A phenylalanine sat at the center of this binding site, on a short target helix beside a group of strand residues. Around it lay leucines, a tyrosine and histidines, with charged side chains toward the rim. The target was a DUF1285 domain-containing protein from Alphaproteobacteria, possibly just one domain of it, and the binder was a 64-residue minibinder with two helices.

Target sequence: MSQKEIHNYDIRIATNGDWYHEGSKINRIELVKLFASVLHKKDDNKYWLITPKEEGTIEVDDAPFVITKFDHSGSNNSAKCWFTTNLGEEILLSKINPLRVEIDNQNNPRPYIYVFRGMEALILRSVYYEVVNFAVKDQSGEYGIWSDGSFFRIGYSD

Starting binder: QDKEKIEKKAEKLMRKLIKELYEFFKKFKKKAKKDKGGKNKEDFKEILEEYASLLRFLYRLFNA

This is the structural model for those sequences.
């Protein structure tokens, strides 16, 4: 009975979503999409490329995907908000794909949306400004956006 | 199904990379006749190493 080998691959996903192999940027989006199709975040909070033959960890500086586009329709509780990843995945903001916002050590927001397979996408700053401009204040005084019948709170300063 | 689609995509990408490398090699041969300083040799070596590394990794993961 053979054991599946465990590896450490020289793959890095930078904060802006670019992929590097052995220090060289992978410029072909189709190749990035292929590698991403076998990318998982395991319960150990590490990122793995997993195939039937083998698996190995990769380095991810922040999130494995980034959000490059924000679209919305409707208003108030009828609103729907869509986020598109750098690899073209279109995500409806919903209870299934929720938004969360962390605050970093410099008091800057780091917003994420859940994509799949335990993985999130970092919402790029320019896109997040669009989200903030669309946001409304709820009864508790917190800012957020409506989508798919739910209210998703975002971070804000006083 | 999804496994077969992934393997087909990997094979297609490997063929594309090999074709691109061949086109680079043809261009290198043309420039090498004019380049007496050897600068084009170093540029092609870097491109060759990058493509070879990617091709080996792609084949290793997907066995395409």
């Amino acid at each position: 009975m053979s054991q599946k080998e465990i590896h450490n691959y020289d793959i890095r996903i930078a904060t802006n979503g670019d992929w590097y192999h052995e220090g060289s940027k992978i410029n072909r989006i189709e190749l990035v999409k292929l590698f991403a199709s076998v990318l998982h975040k395991k319960d150990d909070n590490k990122y793995w490329l997993i195939t039937p033959k083998e698996e190995g960890t990769i380095e991810v500086d922040d999130a494995p995907f980034v959000i490059t586009k924000f679209d919305h329709s409707g208003s108030n509780n009828s609103a729907k908000c869509w986020f598109t990843t750098n690899l073209g995945e279109e995500i409806l903001l919903s209870k299934i794909n929720p938004l969360r916002v962390e605050i970093d050590n410099q008091n800057n927001p780091r917003p994420y949306i859940y994509v799949f397979r335990g993985m999130e996408a970092l919402i790029l700053r320019s896109v997040y400004y669009e989200v903030v401009n669309f946001a409304v204040k709820d009864q508790s005084g917190e800012y957020g956006i409506w989508s798919d019948g739910s209210f998703f709170r975002i971070g804000y300063s006083d | 199904q999804d496994k077969e689609k992934i393997e087909k995509k990997a094979e297609k990408l490997m063929r594309k990379l090999i074709k691109e490398l061949y086109e680079f090699f043809k261009k290198f041969k043309k420039k090498a006749k004019k380049d007496k300083g050897g600068k084009n040799k170093e540029d092609f070596k870097e491109i060759l190493e990058e493509y070879a590394s990617l091709l080996r990794f792609l084949y290793r993961l997907f066995n395409a």

All complexes here were modeled, so both the structures and the binding outcomes are predictions rather than measurements.

The central phenylalanine was the target's Phe35. In the starting model, binder helix 2 covered it with Phe57, Leu58, Leu61 and Phe62, while helix 1 lay against the target's Arg28, Glu30, Leu31 and Leu34. Each trial introduced mutations into the best binder up to that point, called the parent sequence.

## Trial 1

The Y51I+L54Q variant seemed, in the prediction, to bind about as strongly as the parent sequence. On helix 2, Tyr51 had hydrogen-bonded to the target's Arg28, which isoleucine only grazed. Gln54 kept the packing on target Leu31 and traded His21 for Ile26, while binder Ile6 gained target Val38. Gains and losses may have canceled, and the parent sequence stayed.

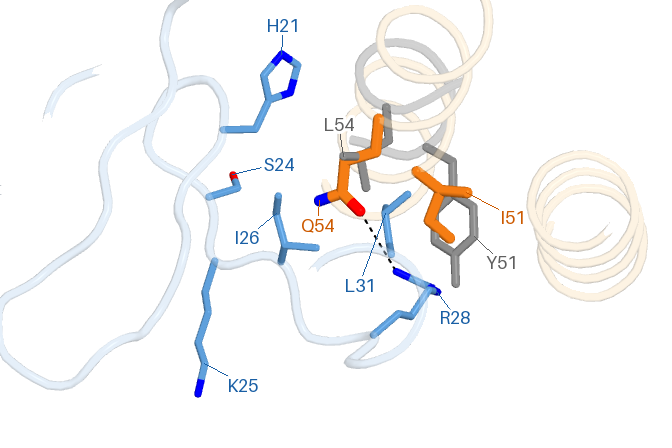
Y51I+L54Q near target His21, Ile26, Arg28 and Leu31, with old side chains gray, new ones orange and target residues blue. Dashes in these pictures mark polar contacts in a single prediction; some don't hold up in repeat predictions, and the text doesn't count them.

## Trial 2

E50R+F57W, placed in the parent sequence, shifted predicted binding sharply for the worse. Binder Glu50 had rested on the target's Ser24, and Phe57 had filled a pocket of Tyr9, Ile11, His21, Phe35 and Leu49. The variant had no reliable modeled placement. Tryptophan may have been too large for the pocket, though the charge reversal could also have contributed.

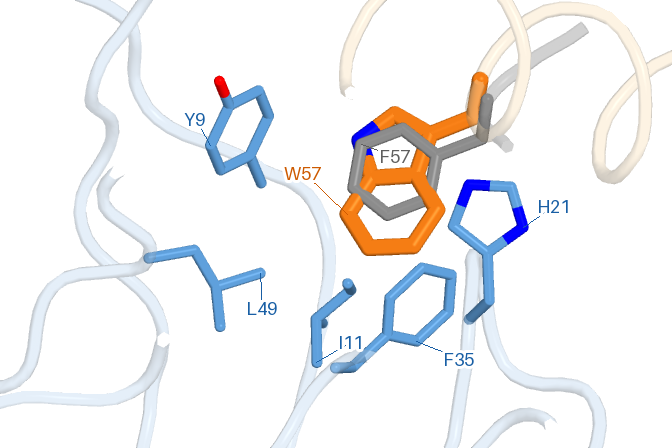
F57W among target Tyr9, Ile11, His21, Phe35 and Leu49.

## Trial 3

My read on E50I+N63K was a probable gain in predicted affinity. Ile50 packed on the target's Ser24, as glutamate had, and Lys63, like the asparagine before it, only brushed target Lys53. The contacts did not explain the gain, although removing an acid near the target's Glu22 may have helped. Both mutations were carried forward.

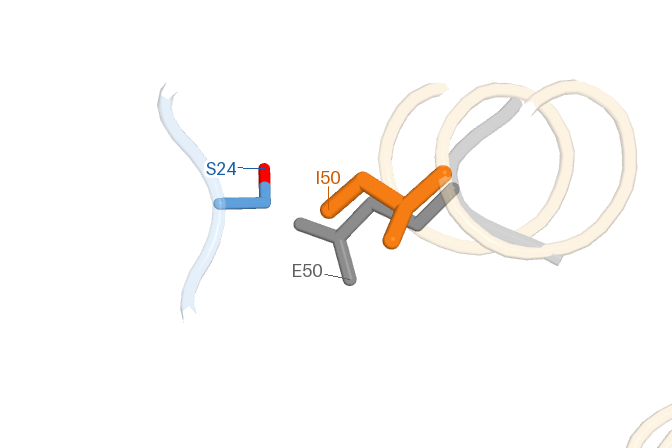
E50I beside target Ser24.

## Trial 4

Relative to the parent sequence, M14Y+L17A made the modeled interaction much weaker. On helix 1, neither methionine nor tyrosine at position 14 held a steady target contact, and Ala17 lost leucine's light touch on target Leu31. Binder Leu54 also left Leu31, while Lys9 gained target Leu34. The pair may have disturbed how the binder's helices packed together, and it was dropped.

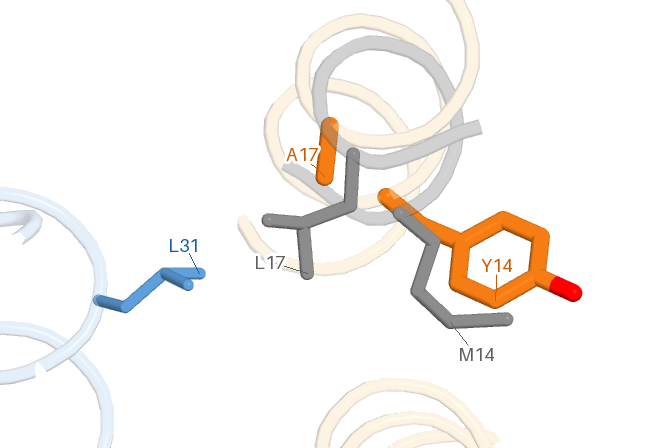
M14Y+L17A with target Leu31.

## Trial 5

The I6E+I47Q variant appeared to bind less strongly than the parent sequence in the model. Binder Ile6 had skimmed the target's Leu34, Ser37 and Val38, but glutamate made no lasting contact, and position 47 made none with either residue. Helix 1 seemed to shift: Lys3 left target Pro52, and Leu17 took up packing on target Glu30 and Leu31 as Leu13 lost it. Neither mutation was kept.

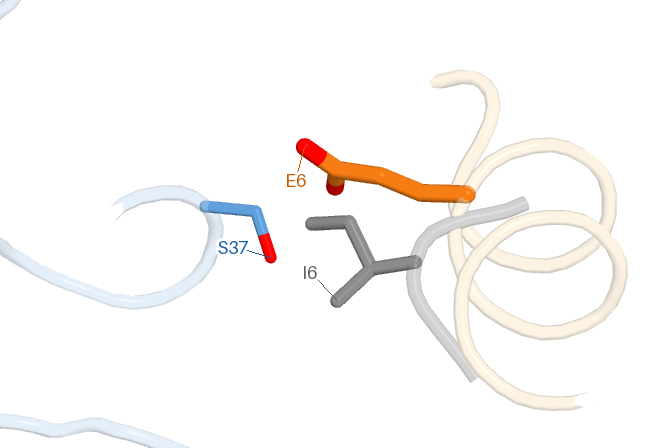
I6E near target Ser37, with the old binder overlaid on the new pose.

## Trial 6

Adding E49R+S53G to the parent sequence shifted predicted binding favorably. Binder Glu49 had made no steady contact, whereas the longer arginine hydrogen-bonded to the target's Ser24. Gly53 gave up serine's hydrogen bond to target Glu22 and barely met that residue or His21. A positive side chain plausibly suited this acidic loop, but the two effects were not separated. Both entered the parent sequence.

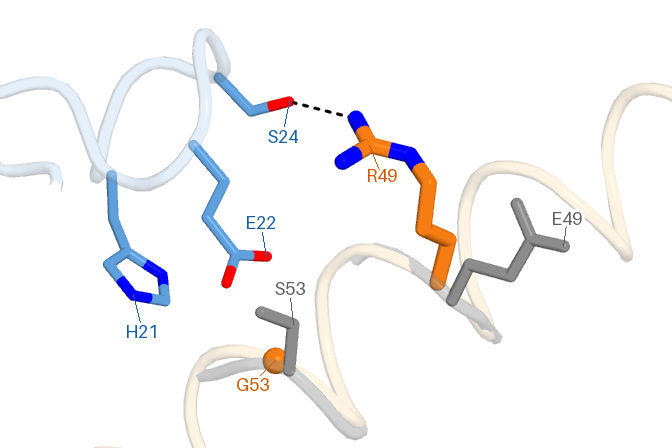
E49R+S53G beside target His21, Glu22 and Ser24.

## Trial 7

For I6M+L61P, my read was a large loss in predicted affinity, and the model offered no trustworthy pose. Binder Ile6 had been marginal, but Leu61 had packed on the target's Tyr9, Phe35, Thr51 and Glu54 and made a backbone hydrogen bond to Thr51. Proline lacks leucine's reach and disrupts helices, which made it the likelier cause.

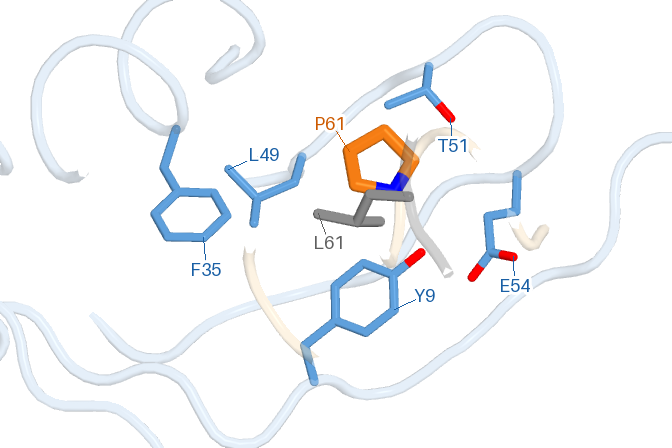
L61P overlaid on the earlier pose, among target Tyr9, Phe35, Thr51 and Glu54.

## Trial 8

Compared with the parent sequence, R56E+F57Y made the predicted interaction far weaker, leaving no dependable complex. Binder Arg56 had formed a salt bridge with the target's Glu22, so glutamate would have set acid against acid. Tyr57 would have pushed a hydroxyl into the largely nonpolar pocket beside target Phe35. Either could have accounted for the loss.

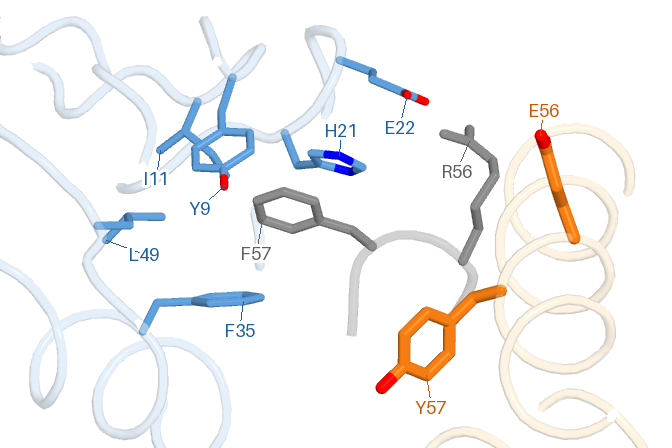
R56E+F57Y overlaid on the earlier pose, near target Tyr9, His21, Glu22 and Phe35.

## Trial 9

It seemed from the model that A10F+E20D bound less strongly than the parent sequence. On helix 1, Phe10 merely grazed the target's Leu34, as alanine had, and Asp20 preserved the salt bridge to target Arg28. Binder Lys16 came to pack on Arg28, and Lys3 lost target Pro52. The extra bulk or the shorter acid may have nudged the helix, and the pair was set aside.

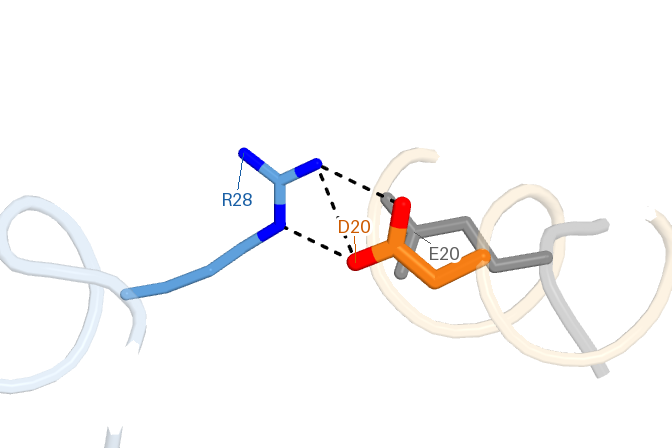
E20D beside target Arg28.

## Trial 10

E20P+R60F moved predicted binding far in the unfavorable direction, and the binder could not be placed with confidence. Its Glu20 had paired with the target's Arg28. Its Arg60 had hydrogen-bonded to target His7, packed on Tyr9 and formed a salt bridge with Glu54. Neither replacement could supply a salt bridge, and proline probably strained helix 1 as well.

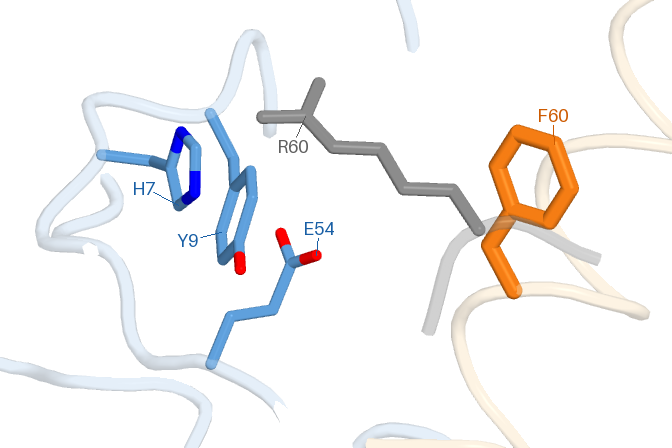
R60F overlaid on the earlier pose, near target His7, Tyr9 and Glu54.

## Trial 11

I read I50F+L58R as a probable steep drop in predicted affinity. Binder Ile50 had touched the target's Ser24 at the rim, while Leu58 had lain against Leu31 and Phe35. No convincing pose emerged for the variant. Burying a charge among those hydrophobic residues would have been costly, although the bulkier Phe50 could have shared the blame.

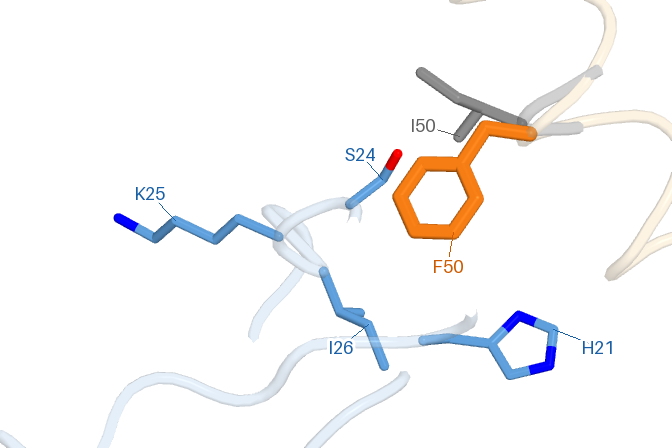
I50F overlaid on the earlier pose, near target His21, Ser24 and Ile26.

## Trial 12

Against the parent sequence, L13P+R56K weakened the computed interaction. Binder Leu13 had packed on the target's Glu30, Leu31 and Leu34, and proline retained only Leu34. Lys56 kept the positive charge but lost arginine's salt bridge to target Glu22. Binder Arg49 and Leu61 also lost their hydrogen bonds, though Leu17 gained target Leu31. Both helices seemed to have loosened, and the variant was dropped.

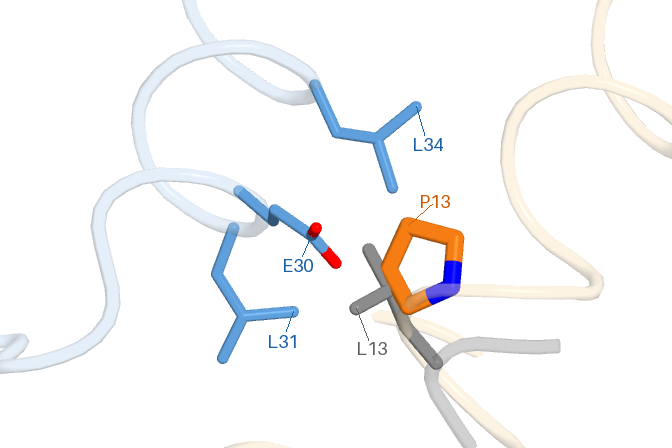
L13P opposite target Glu30, Leu31 and Leu34.

## Trial 13

The Y51W+L61V variant was predicted to bind less strongly than the parent sequence. Trp51 packed on the target's Arg28, which tyrosine had by then barely reached. Val61 kept target Tyr9 and the backbone bond to Thr51 but lost its packing on Phe35, Thr51 and Glu54. Binder Arg49 also lost its bond to target Ser24. Valine was probably too short, and new packing by binder Ile6 and Phe62 did not make up the difference.

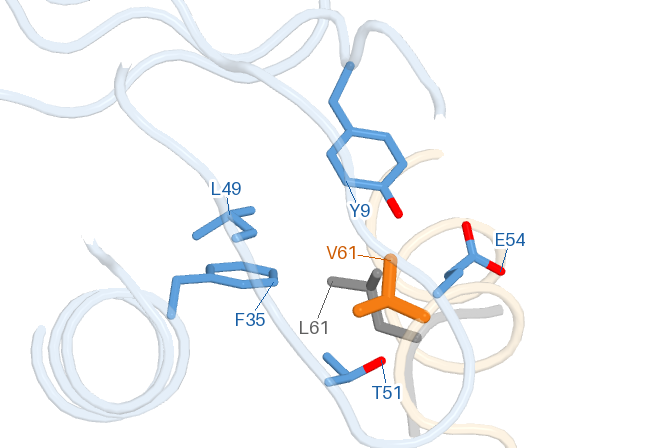
L61V among target Tyr9, Phe35, Thr51 and Glu54.

## Trial 14

Placed in the parent sequence, F57Y+F62L shifted modeled binding very unfavorably, with no credible pose. Binder Phe62 had covered the target's Leu34, Phe35 and Val38, and leucine offered less surface. Tyr57 had now appeared in two variants with this outcome, which suggested that its pocket resisted a hydroxyl, though the mutation was never tested alone.

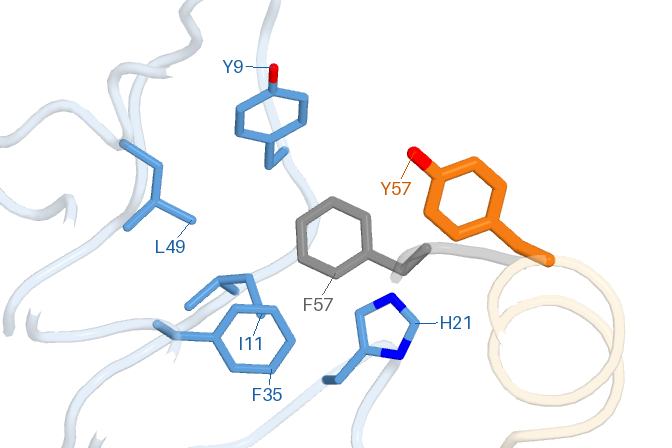
F57Y overlaid on the earlier pose, among target Tyr9, Ile11, His21, Phe35 and Leu49.

## Trial 15

My read on F25Y+G37S was that predicted affinity probably rose. Binder position 25, in helix 1, and position 37, in the loop, had no steady target contact before or after, and Leu61 even lost its backbone bond to target Thr51. The contacts left the gain unexplained, though an effect on the binder's own fold was possible. Both mutations were carried forward.

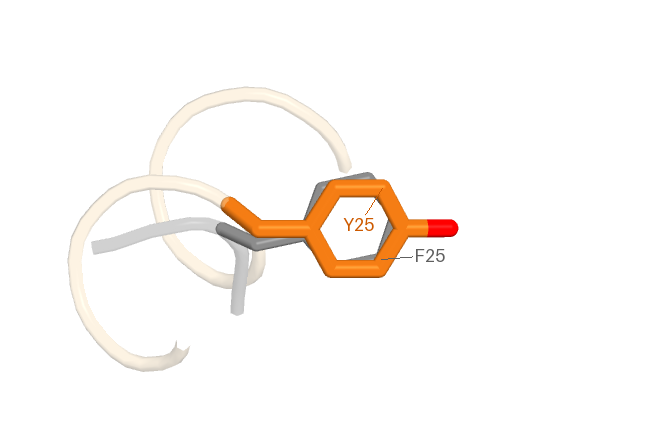
F25Y, with no target residue close enough to be drawn.

## Trial 16

Relative to the parent sequence, L17A+F24D made the predicted interaction far weaker. Ala17 packed on the target's Leu31, which leucine had only skimmed. Asp24, replacing a phenylalanine without steady target contact, formed a salt bridge with target Arg28. However, binder Glu20 lost that same partner and Leu13 left Leu31. As in trial 4, losing hydrophobic bulk may have unsettled helix 1, and the pair was discarded.

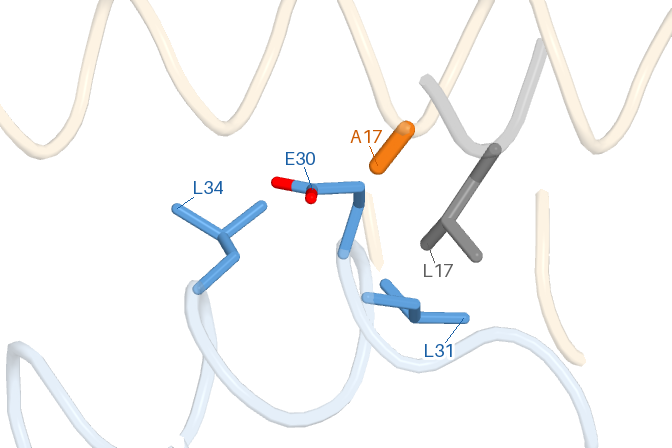
L17A near target Glu30, Leu31 and Leu34, with the old binder overlaid on the new pose.

## Trial 17

In the model, F57H+A64V seemed to bind far less strongly than the parent sequence. His57 hydrogen-bonded to the target's His21 and the backbone of Tyr9, but lost phenylalanine's packing on Ile11 and Leu49. At the binder's tip, Val64 lost a backbone bond to target Lys53, and nearby Phe62 left target Phe35. Polar bonds apparently could not replace a well-filled hydrophobic pocket, so far as this discarded pair could show.

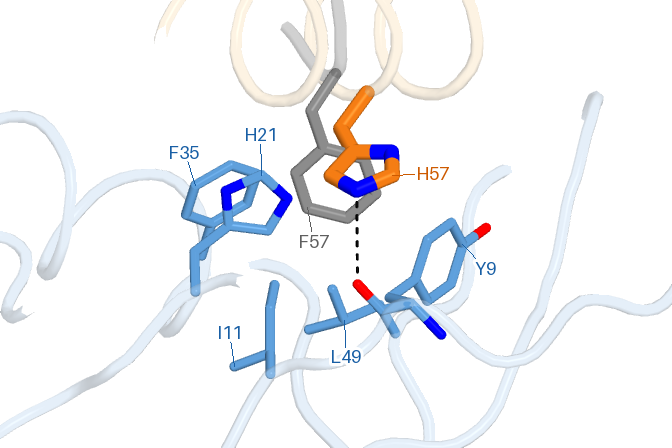
F57H among target Tyr9, Ile11, His21, Phe35 and Leu49.

## Trial 18

K16E+L58F, added to the parent sequence, shifted predicted binding strongly for the worse. Glu16 turned lysine's like-charge approach to the target's Arg28 into a salt bridge, and Phe58 added target Leu34 to leucine's contacts with Leu31 and Phe35. Both looked attractive, so the contacts did not explain the loss. The larger ring may have crowded the interface, and neither mutation was kept.

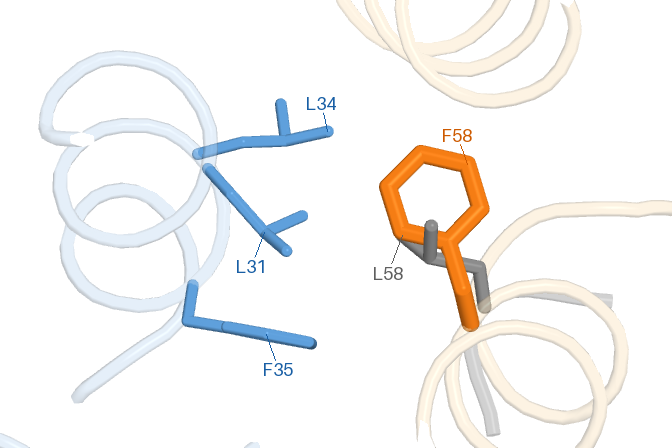
L58F against target Leu31, Leu34 and Phe35.

## The resulting design

The best design came from trial 15 and carried F25Y+G37S+E49R+E50I+S53G+N63K. It was predicted to bind far better than the starting binder, with a confidently modeled interface.

Final binder: QDKEKIEKKAEKLMRKLIKELYEFYKKFKKKAKKDKSGKNKEDFKEILRIYAGLLRFLYRLFKA

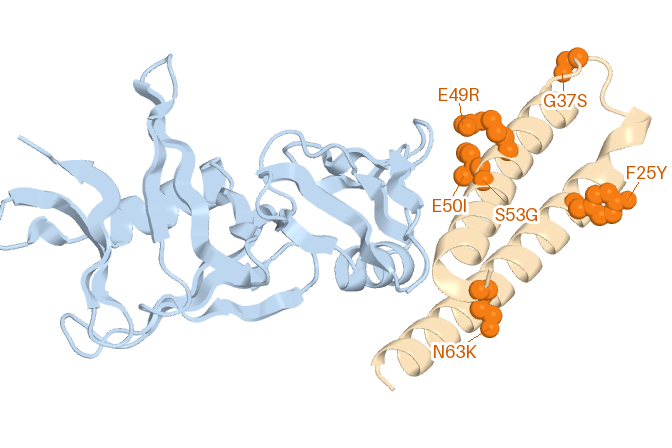
The final complex, with the target pale blue, the binder pale orange and side chains that differ from the start as orange spheres.

## What the target wanted

Mutations always came in pairs, so preferences at single positions remained inferences. The predictions favored a closely fitted hydrophobic core around the target's Phe35: binder Phe57 in the pocket, Leu58 and Leu61 beside it, and Phe62 toward target Val38. Every variant with a larger, smaller or more polar residue at these positions fared worse. Binder Leu13 extended the packing over target Leu31 and Leu34, while positions 51 and 54 tolerated change.

At the rim, the predictions favored binder Arg60 facing target His7 and Glu54, and Glu20 facing target Arg28. Along the target's Glu22 and Ser24, they favored keeping binder Arg56 and replacing the acids at 49 and 50 with arginine and isoleucine.

The models argued against prolines in the helices, a charge in the core, and stripping hydrophobic residues such as binder Leu17 or Phe24 even where they scarcely met the target. A new salt bridge or hydrogen bond did not by itself signal stronger predicted binding.